Student: Which surface of the target, a cupin type-2 domain-containing protein from the Parcubacteria group, does this nanobody cover? Here are the sequences, each numbered sequentially rather than by an antibody scheme.

Target: MKYFRANQHDVIDNINFRNVVYTAKHIQIVFMSVPAGEEIGEEVHDKHDQTFVIVAGEAKVIIGAEKIPVHPGDLIVIPVGVYHNVKSLGPHDLKMYSFCSPPHHPPKTIHPTRESAVSFQEH

Starting nanobody: EVQLVESGGGLVQAGGSLRLFCAASGFTFSDYHMAWLRQAPGKRREWVALITIDGRIYYADSVKDRFTISRDNAKNTVSLQMNSLKPEDTAIYFCARQGEGPKRLWGQGTQVTVSS

Computed backbone of the complex, before any changes:
């Protein structure tokens, strides 16, 4: 593909927990949907920075001791080496997209649920 | 033109079986994940089953061990065998493709009605 273009409605329409929709040389774009009351899970990345852009729903980003509320339209960057989690507060599902810089997941990775994402990592 | 056409729906009694089919055209079928989604009246669309490009298979917990997804890349088809059907499986079932690009595309759907 010569370029990638999406609308925020495409992010809202995504129902997969994780959907790698584009992988370029230096960036990777991931659509995410986190059910109300659930979470991404605590992570730290040793090889990439991660940007999250909130499109719909209410969430809290946990970075170390800080609990940062984020709202639709917010962008937050989690640098390499920073422990973090994202919790979906509800009542609606959290819809967001992410940049991994550089790419992290295998291209075209798809996980319908958080459970499937955890199971994939174990295999 | 990309098309996904579902078939095989109908009325069945609880405990019965149905096999759904999806015929795909207008794209390189083997390059895409294929999925079944469903939408019951008054409920949001939910994921049922997914078969990835490399053959990994995932099911929603509510259908695990009762439903079987399969794909035939030579015929550009994906199917869903549904056994031990329950009234709560009543929904419009949609075939969907997923891959690179921002959009998930799905067909018009096929109605499955499970009577008690």
């Amino acid at each position: 593909m010569k370029y990638f273009r999406a609308n925020q409605h495409d992010v809202i329409d995504n129902i997969n927990f994780r959907n790698v929709v584009y992988t370029a040389k230096h960036i990777q774009i991931v659509f995410m949907s986190v059910p109300a009351g659930e979470e991404i899970g605590e992570e730290v990345h040793d090889k990439h920075d991660q940007t999250f852009v909130i499109v719909a729903g209410e969430a809290k980003v946990i970075i170390g001791a800080e609990k940062i509320p984020v709202h639709p339209g917010d962008l937050i960057v989690i640098p390499v080496g920073v422990y973090h989690n994202v919790k979906s507060l509800g009542p609606h599902d959290l819809k967001m997209y992410s940049f991994c810089s550089p790419p992290h997941h295998p291209p075209k990775t798809i996980h319908p649920t958080r459970e499937s994402a955890v199971s994939f990592q174990e295999h | 033109e990309v098309q996904l056409v579902e078939s095989g729906g109908g009325l069945v009694q609880a405990g019965g079986s149905l096999r759904l089919f999806c015929a795909a055209s207008g794209f390189t079928f083997s390059d895409y994940h294929m999925a079944w989604l469903r939408q019951a009246p008054g409920k949001r669309r939910e994921w049922v089953a997914l078969i990835t490009i490399d053959g990994r298979i995932y099911y929603a917990d509510s259908v695990k061990d009762r439903f079987t997804i399969s794909r035939d890349n030579a015929k550009n088809t994906v199917s869903l065998q549904m056994n031990s059907l329950k009234p709560e499986d009543t929904a419009i079932y949609f075939c969907a493709r997923q891959g690179e690009g921002p959009k998930r595309l799905w067909g018009q759907g096929t109605q499955v009605t499970v009577s008690s």

Tutor: CDR3 lies against the target's Phe4, Ala6, Asp10, Val21 and Phe31, while CDR1 and CDR2 cover a stretch from Lys108 to Phe120. All structures and outcomes here are computed predictions, plausible but unverified by measurement. Each candidate mutates the reference, the best nanobody so far.

Student: Does binding survive Thr52→Arg in CDR2 intact?

Tutor: No, predicted binding weakens sharply. Thr52 only grazes target Ile110, and with arginine no reliable binding arrangement emerges, so contacts cannot tell us why.

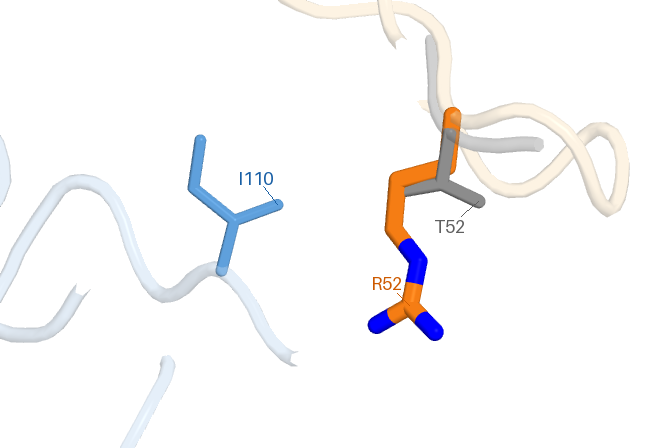
Thr52→Arg near Ile110, with the old side chain gray, the new one orange and target residues blue. Dashes in these pictures mark polar contacts in a single prediction; the text goes by what most predictions agree on, which may be fewer bonds.

Student: His33→Glu in CDR1 with Arg104→Tyr in CDR3: good idea or bad?

Tutor: Bad; predicted binding drops steeply. His33 hydrogen-bonds to the target's Lys108 backbone and rests against Ile110, while Arg104 bonds to its Asp13 backbone. The candidate has no dependable placement, and neither mutation can be singled out.

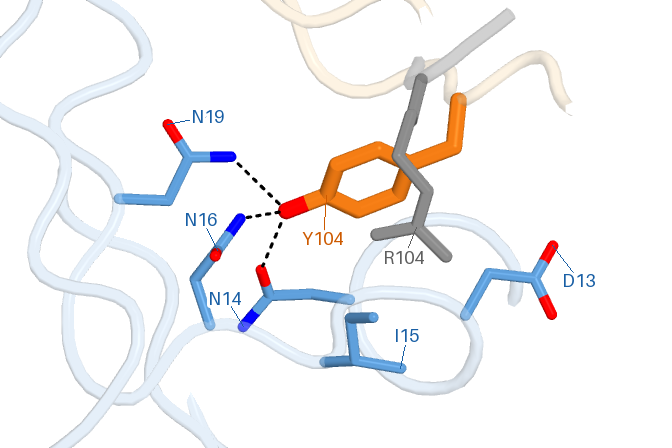
Arg104→Tyr beside target residues Asp13 to Asn16 and Asn19.

Student: Compare Thr52→Arg plus Arg104→Ile with the reference: which binds more tightly?

Tutor: The candidate is predicted to, and becomes the reference. Arg52 now leans on target Ile110. Ile104 gives up the Asp13 bond and just brushes the target's Asp13 to Asn16, while framework Leu37 gains contact with target Ile15. Since Arg52 alone fares badly, Ile104 seems important, alone or in partnership.

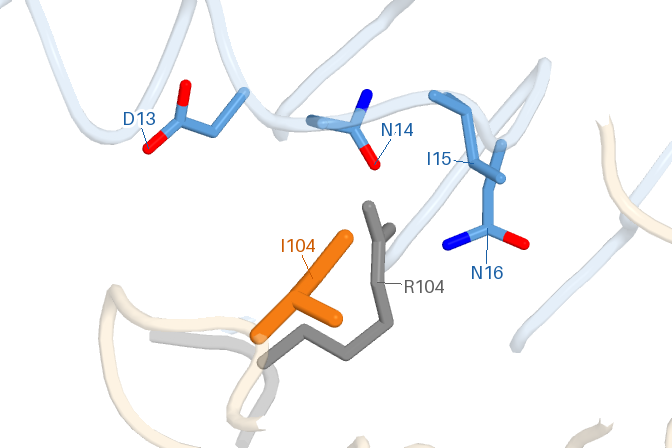
Arg104→Ile beside target Asp13, Asn14, Ile15 and Asn16.

Student: Should Ile53→Asp in CDR2 go into affinity maturation?

Tutor: Yes, it is predicted to boost binding, and we keep it. Ile53 merely lies against target Lys108, whereas aspartate forms a salt bridge, probably a better match for that positive charge. The binder's Asp31 also gains a backbone hydrogen bond to the lysine.

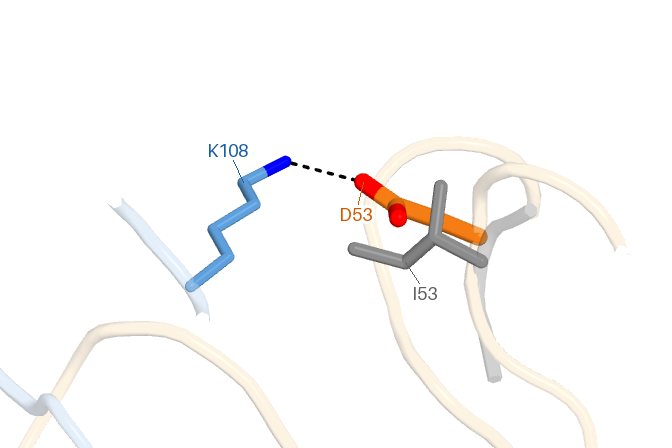
Ile53→Asp beside target Lys108.

Student: True or false: His33→Gln with Gly101→Ser in CDR3 makes a weaker binder.

Tutor: True, as modelled. Gln33 keeps histidine's target partners, but Ser101 loses glycine's backbone bond to target Val21, and Asp31 loses its bond too. Either mutation could be responsible.

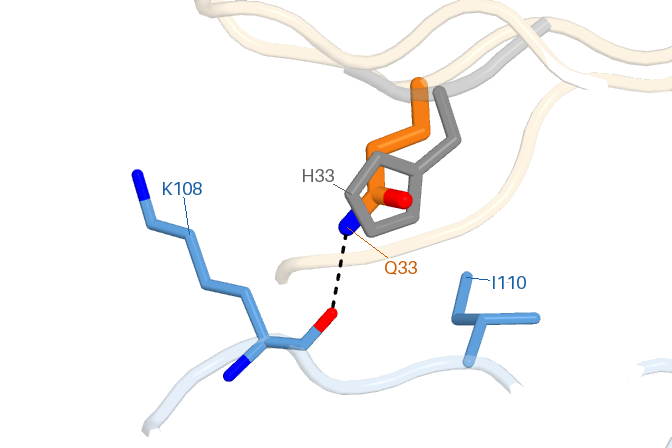
His33→Gln beside target Lys108 and Ile110.

Student: Is His33→Met likely to gain or lose affinity?

Tutor: It is predicted to lose a great deal, with no convincing placement on the target. Methionine's side chain cannot replace histidine's hydrogen bond to the Lys108 backbone, which may contribute.

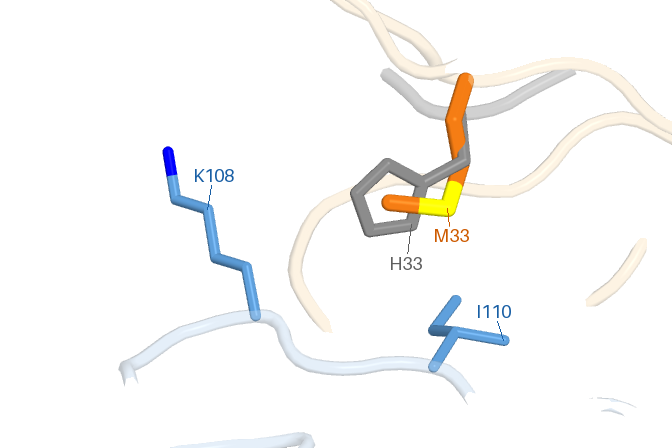
His33→Met near target Lys108 and Ile110.

Student: Does binding come through Gly99→Asp in CDR3 intact?

Tutor: No, it is expected to weaken greatly. Gly99 hardly meets target Asn19, yet aspartate leaves no trustworthy bound structure. Perhaps the loop needs glycine's flexibility.

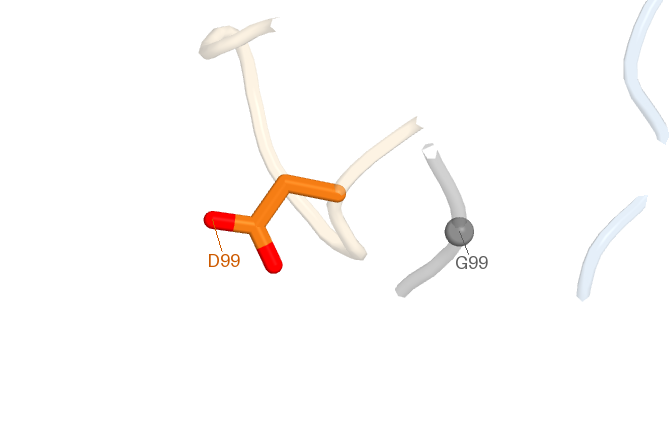
Gly99→Asp laid onto the reference's pose, with no target residue close enough to draw.

Student: Tyr58→Trp in CDR2: good idea or bad?

Tutor: Good; predicted affinity rises substantially, making this the reference. Tyrosine covers target Pro112, Ser116 and Phe120; tryptophan also reaches Thr113, so its broader ring probably fills this patch better. Elsewhere, the binder's Glu100 gains a salt bridge and His33 gains packing with Lys108, while CDR3 lets go of Val21.

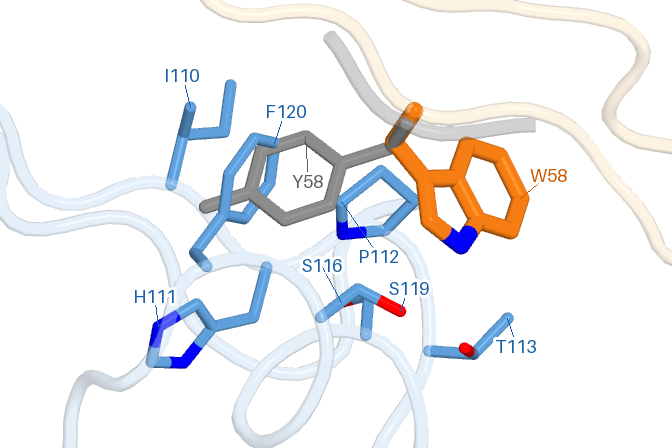
Tyr58→Trp among target residues including Pro112, Thr113, Ser116 and Phe120.

Student: Which binds more tightly, His33→Gln alone or the reference?

Tutor: The reference, by a wide predicted margin. Glutamine preserves the bond to the target's Lys108 backbone but stops packing against that lysine, and the binder's Leu50 and Arg52 no longer pack against Ile110. Histidine's ring shape apparently matters alongside its hydrogen bonding.

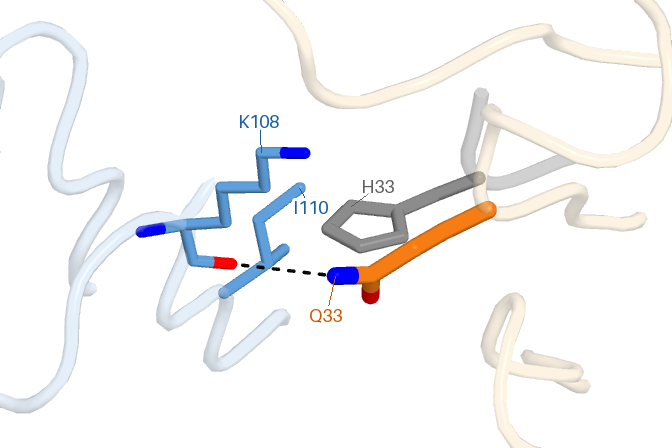
His33→Gln next to target Lys108 and Ile110.

Student: Should Trp58→Phe go into maturation?

Tutor: No, it is predicted to undermine binding. Phenylalanine retains target Pro112 and Ser116 but loses Thr113 and Phe120, supporting the idea that ring size counts here.

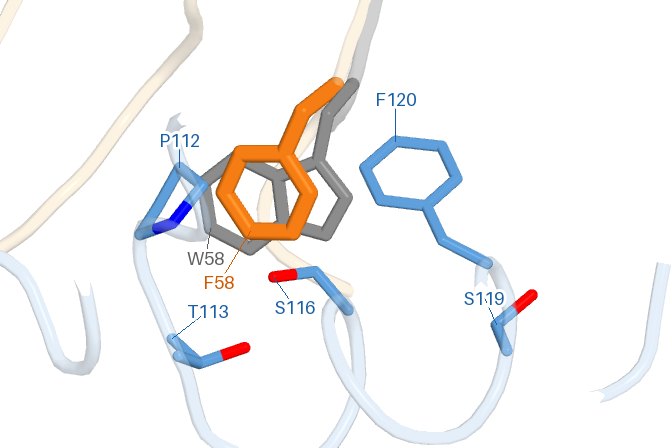
Trp58→Phe beside target Pro112, Thr113, Ser116 and Phe120.

Student: True or false: Gly99→Gln weakens binding.

Tutor: True, and severely, in the prediction. Glycine's faint contact with target Lys108 becomes an equally faint one with Ile110. Meanwhile Asp31, His33 and Leu50 on the binder each lose a contact, suggesting that the side chain disturbs its surroundings.

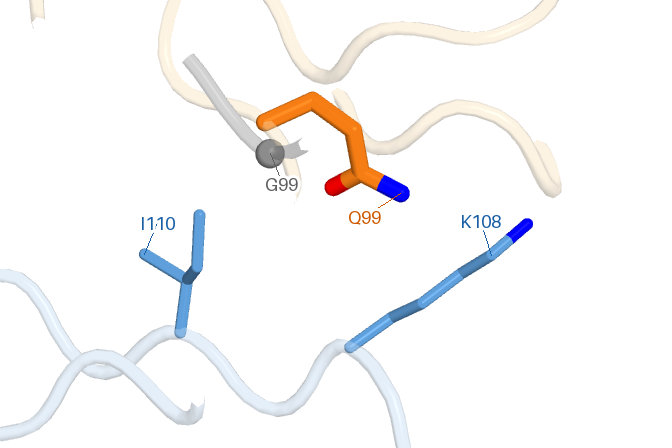
Gly99→Gln near target Lys108 and Ile110.

Student: Would Gln98→Thr in CDR3 gain or lose affinity?

Tutor: A large loss is expected. Both residues hydrogen-bond to target Asn16 and touch Ile110, so the direct contacts don't explain it. Elsewhere, the binder's Trp47 loses its bond to the Pro112 backbone, and Ile104 slips off Ile15.

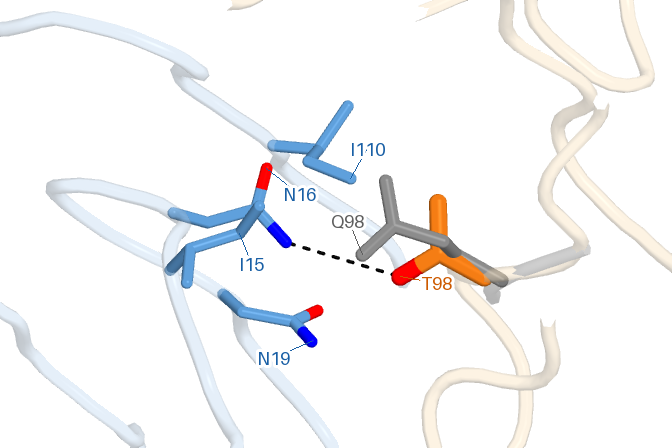
Gln98→Thr among target Ile15, Asn16, Asn19 and Ile110.

Student: Does binding survive Gly99→Trp intact?

Tutor: No, modelled binding weakens. Unlike glycine, tryptophan bonds to the target's Val20 backbone and presses on Lys108, but Glu100's salt bridge and Leu50's contact with Ile110 disappear. The additions seemingly don't repay the disruption.

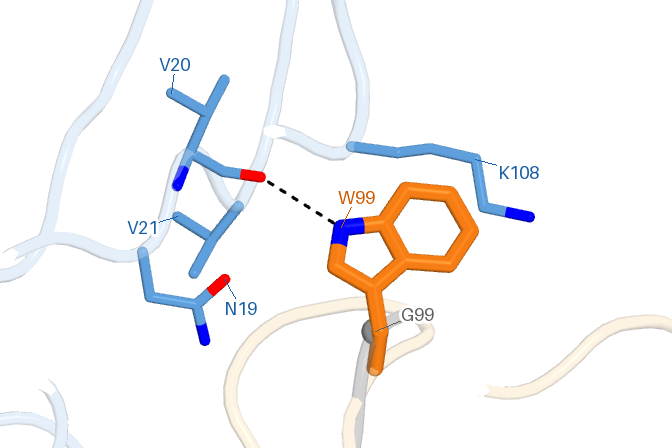
Gly99→Trp near target Asn19, Val20, Val21 and Lys108.

Student: Asp31→Asn in CDR1: good idea or bad?

Tutor: Neither, really; predicted binding holds steady, and Asp31 stays. Both residues bond to target Lys108 through their own backbone, which probably makes the charge dispensable.

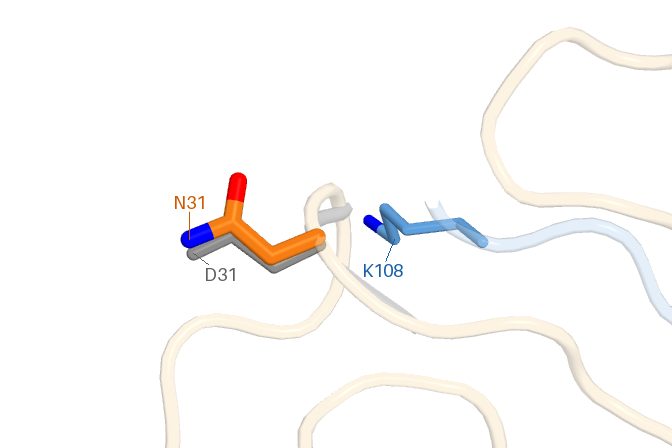
Asp31→Asn beside target Lys108.

Student: Compare Gly99→Leu with the reference: which binds better?

Tutor: The reference is predicted to, by far. Leucine finds no lasting target contact, while Asp31 and His33 lose contacts with Lys108, and Arg52 with Ile110. Glycine's value seems to lie in its size or flexibility.

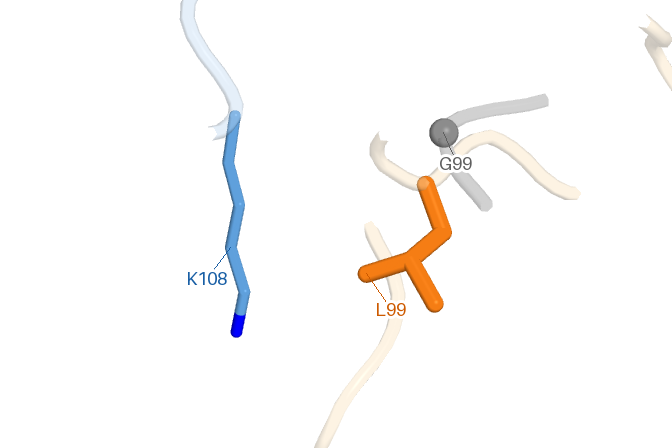
Gly99→Leu near target Lys108.

Student: Should Arg56→Thr in CDR2 go into maturation?

Tutor: It's optional; predicted binding is about the same, so Arg56 remains. Threonine still touches target Phe120 but gives up the salt bridge to Glu122, which apparently adds little.

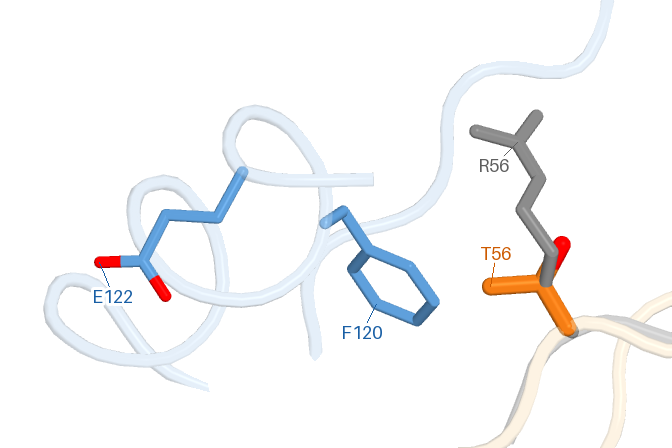
Arg56→Thr beside target Phe120 and Glu122.

Student: True or false: Pro102→Val in CDR3 makes a weaker binder.

Tutor: True, a much weaker one by prediction. Proline nestles among target Phe4, Ala6, Asp10 and Phe31. Valine trades Ala6 for Val21, and binder contacts with Lys108 and Ile110 fall away. Its branched shape may shift the loop.

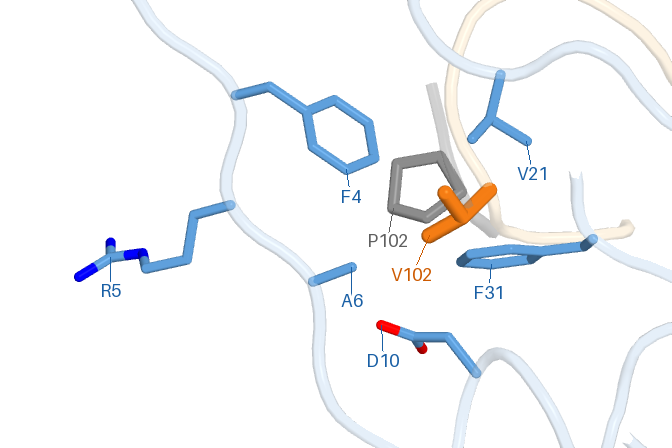
Pro102→Val among target residues including Phe4, Ala6, Asp10, Val21 and Phe31.

Student: Is Pro102→Ala likely to gain or lose affinity?

Tutor: Neither; predicted affinity holds, and we keep proline. Alanine loses target Phe4 and Glu100's salt bridge goes, but CDR3 gains backbone bonds to Asn19 and Val21, perhaps compensating. Proline's ring therefore seems inessential.

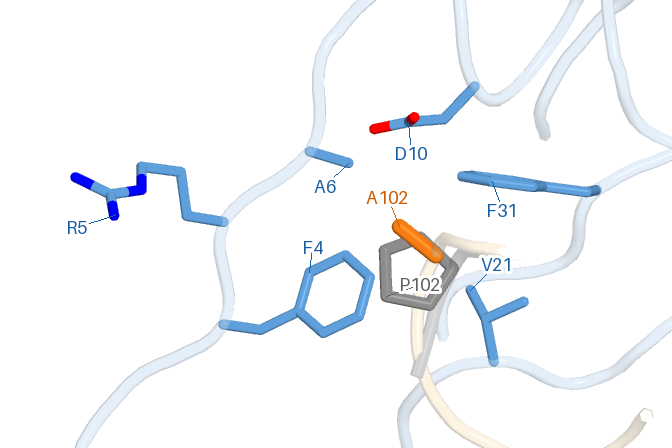
Pro102→Ala among target residues including Phe4, Ala6, Asp10, Val21 and Phe31.

Student: Does binding survive Leu50→Val in CDR2 with Ile104→Tyr intact?

Tutor: No, it is predicted to weaken greatly. Val50 leaves target Ile110 and Pro112 for Phe120. Tyr104 keeps isoleucine's Ile15 contact and adds hydrogen bonds along Asn14 to Asn16, yet Glu100's salt bridge is lost. The blame cannot be divided between the mutations.

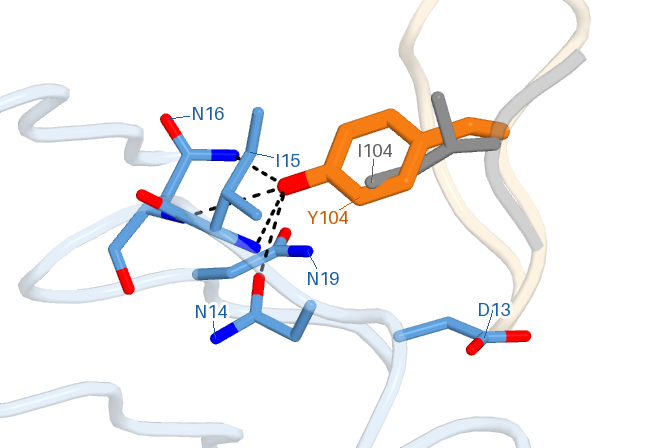
Ile104→Tyr beside target residues Asp13 to Asn16 and Asn19.

Student: Which design comes out best overall?

Tutor: The one carrying Thr52→Arg, Ile53→Asp, Tyr58→Trp and Arg104→Ile. It is predicted to bind far better than the start, with a confidently modelled interface.

Its sequence: EVQLVESGGGLVQAGGSLRLFCAASGFTFSDYHMAWLRQAPGKRREWVALIRDDGRIWYADSVKDRFTISRDNAKNTVSLQMNSLKPEDTAIYFCARQGEGPKILWGQGTQVTVSS

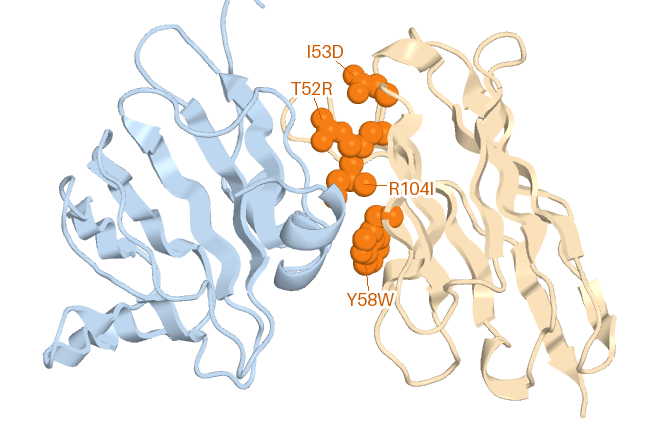
The final complex, with the target pale blue, the binder pale orange and side chains differing from the start as orange spheres.

Student: So what does this target want from a binder?

Tutor: The predictions favor surrounding its Lys108 with histidine at binder position 33 and acidic residues at 53 and 100, and covering its Ile110 with His33, Leu50, Arg52 and Gln98. Its patch of Pro112, Thr113, Ser116 and Phe120 prefers a large aromatic at 58, with tryptophan the best tried.

At the target's other end, they favor proline or alanine at 102 beside Phe4, Ala6 and Phe31, and isoleucine at 104 against Ile15, paired with Arg52. Lys103's salt bridge to target Asp10 and Trp47's framework contacts also contribute to the modelled interface, though neither residue is varied. Positions 31 and 56 tolerate the polar replacements tried.

The predictions argue against replacing Gly99 or His33, shortening Gln98 to threonine, putting valine at 102, or introducing Arg52 alone into the starting design. Above all, avoid buying new contacts at the expense of the network around the target's Lys108 and Ile110.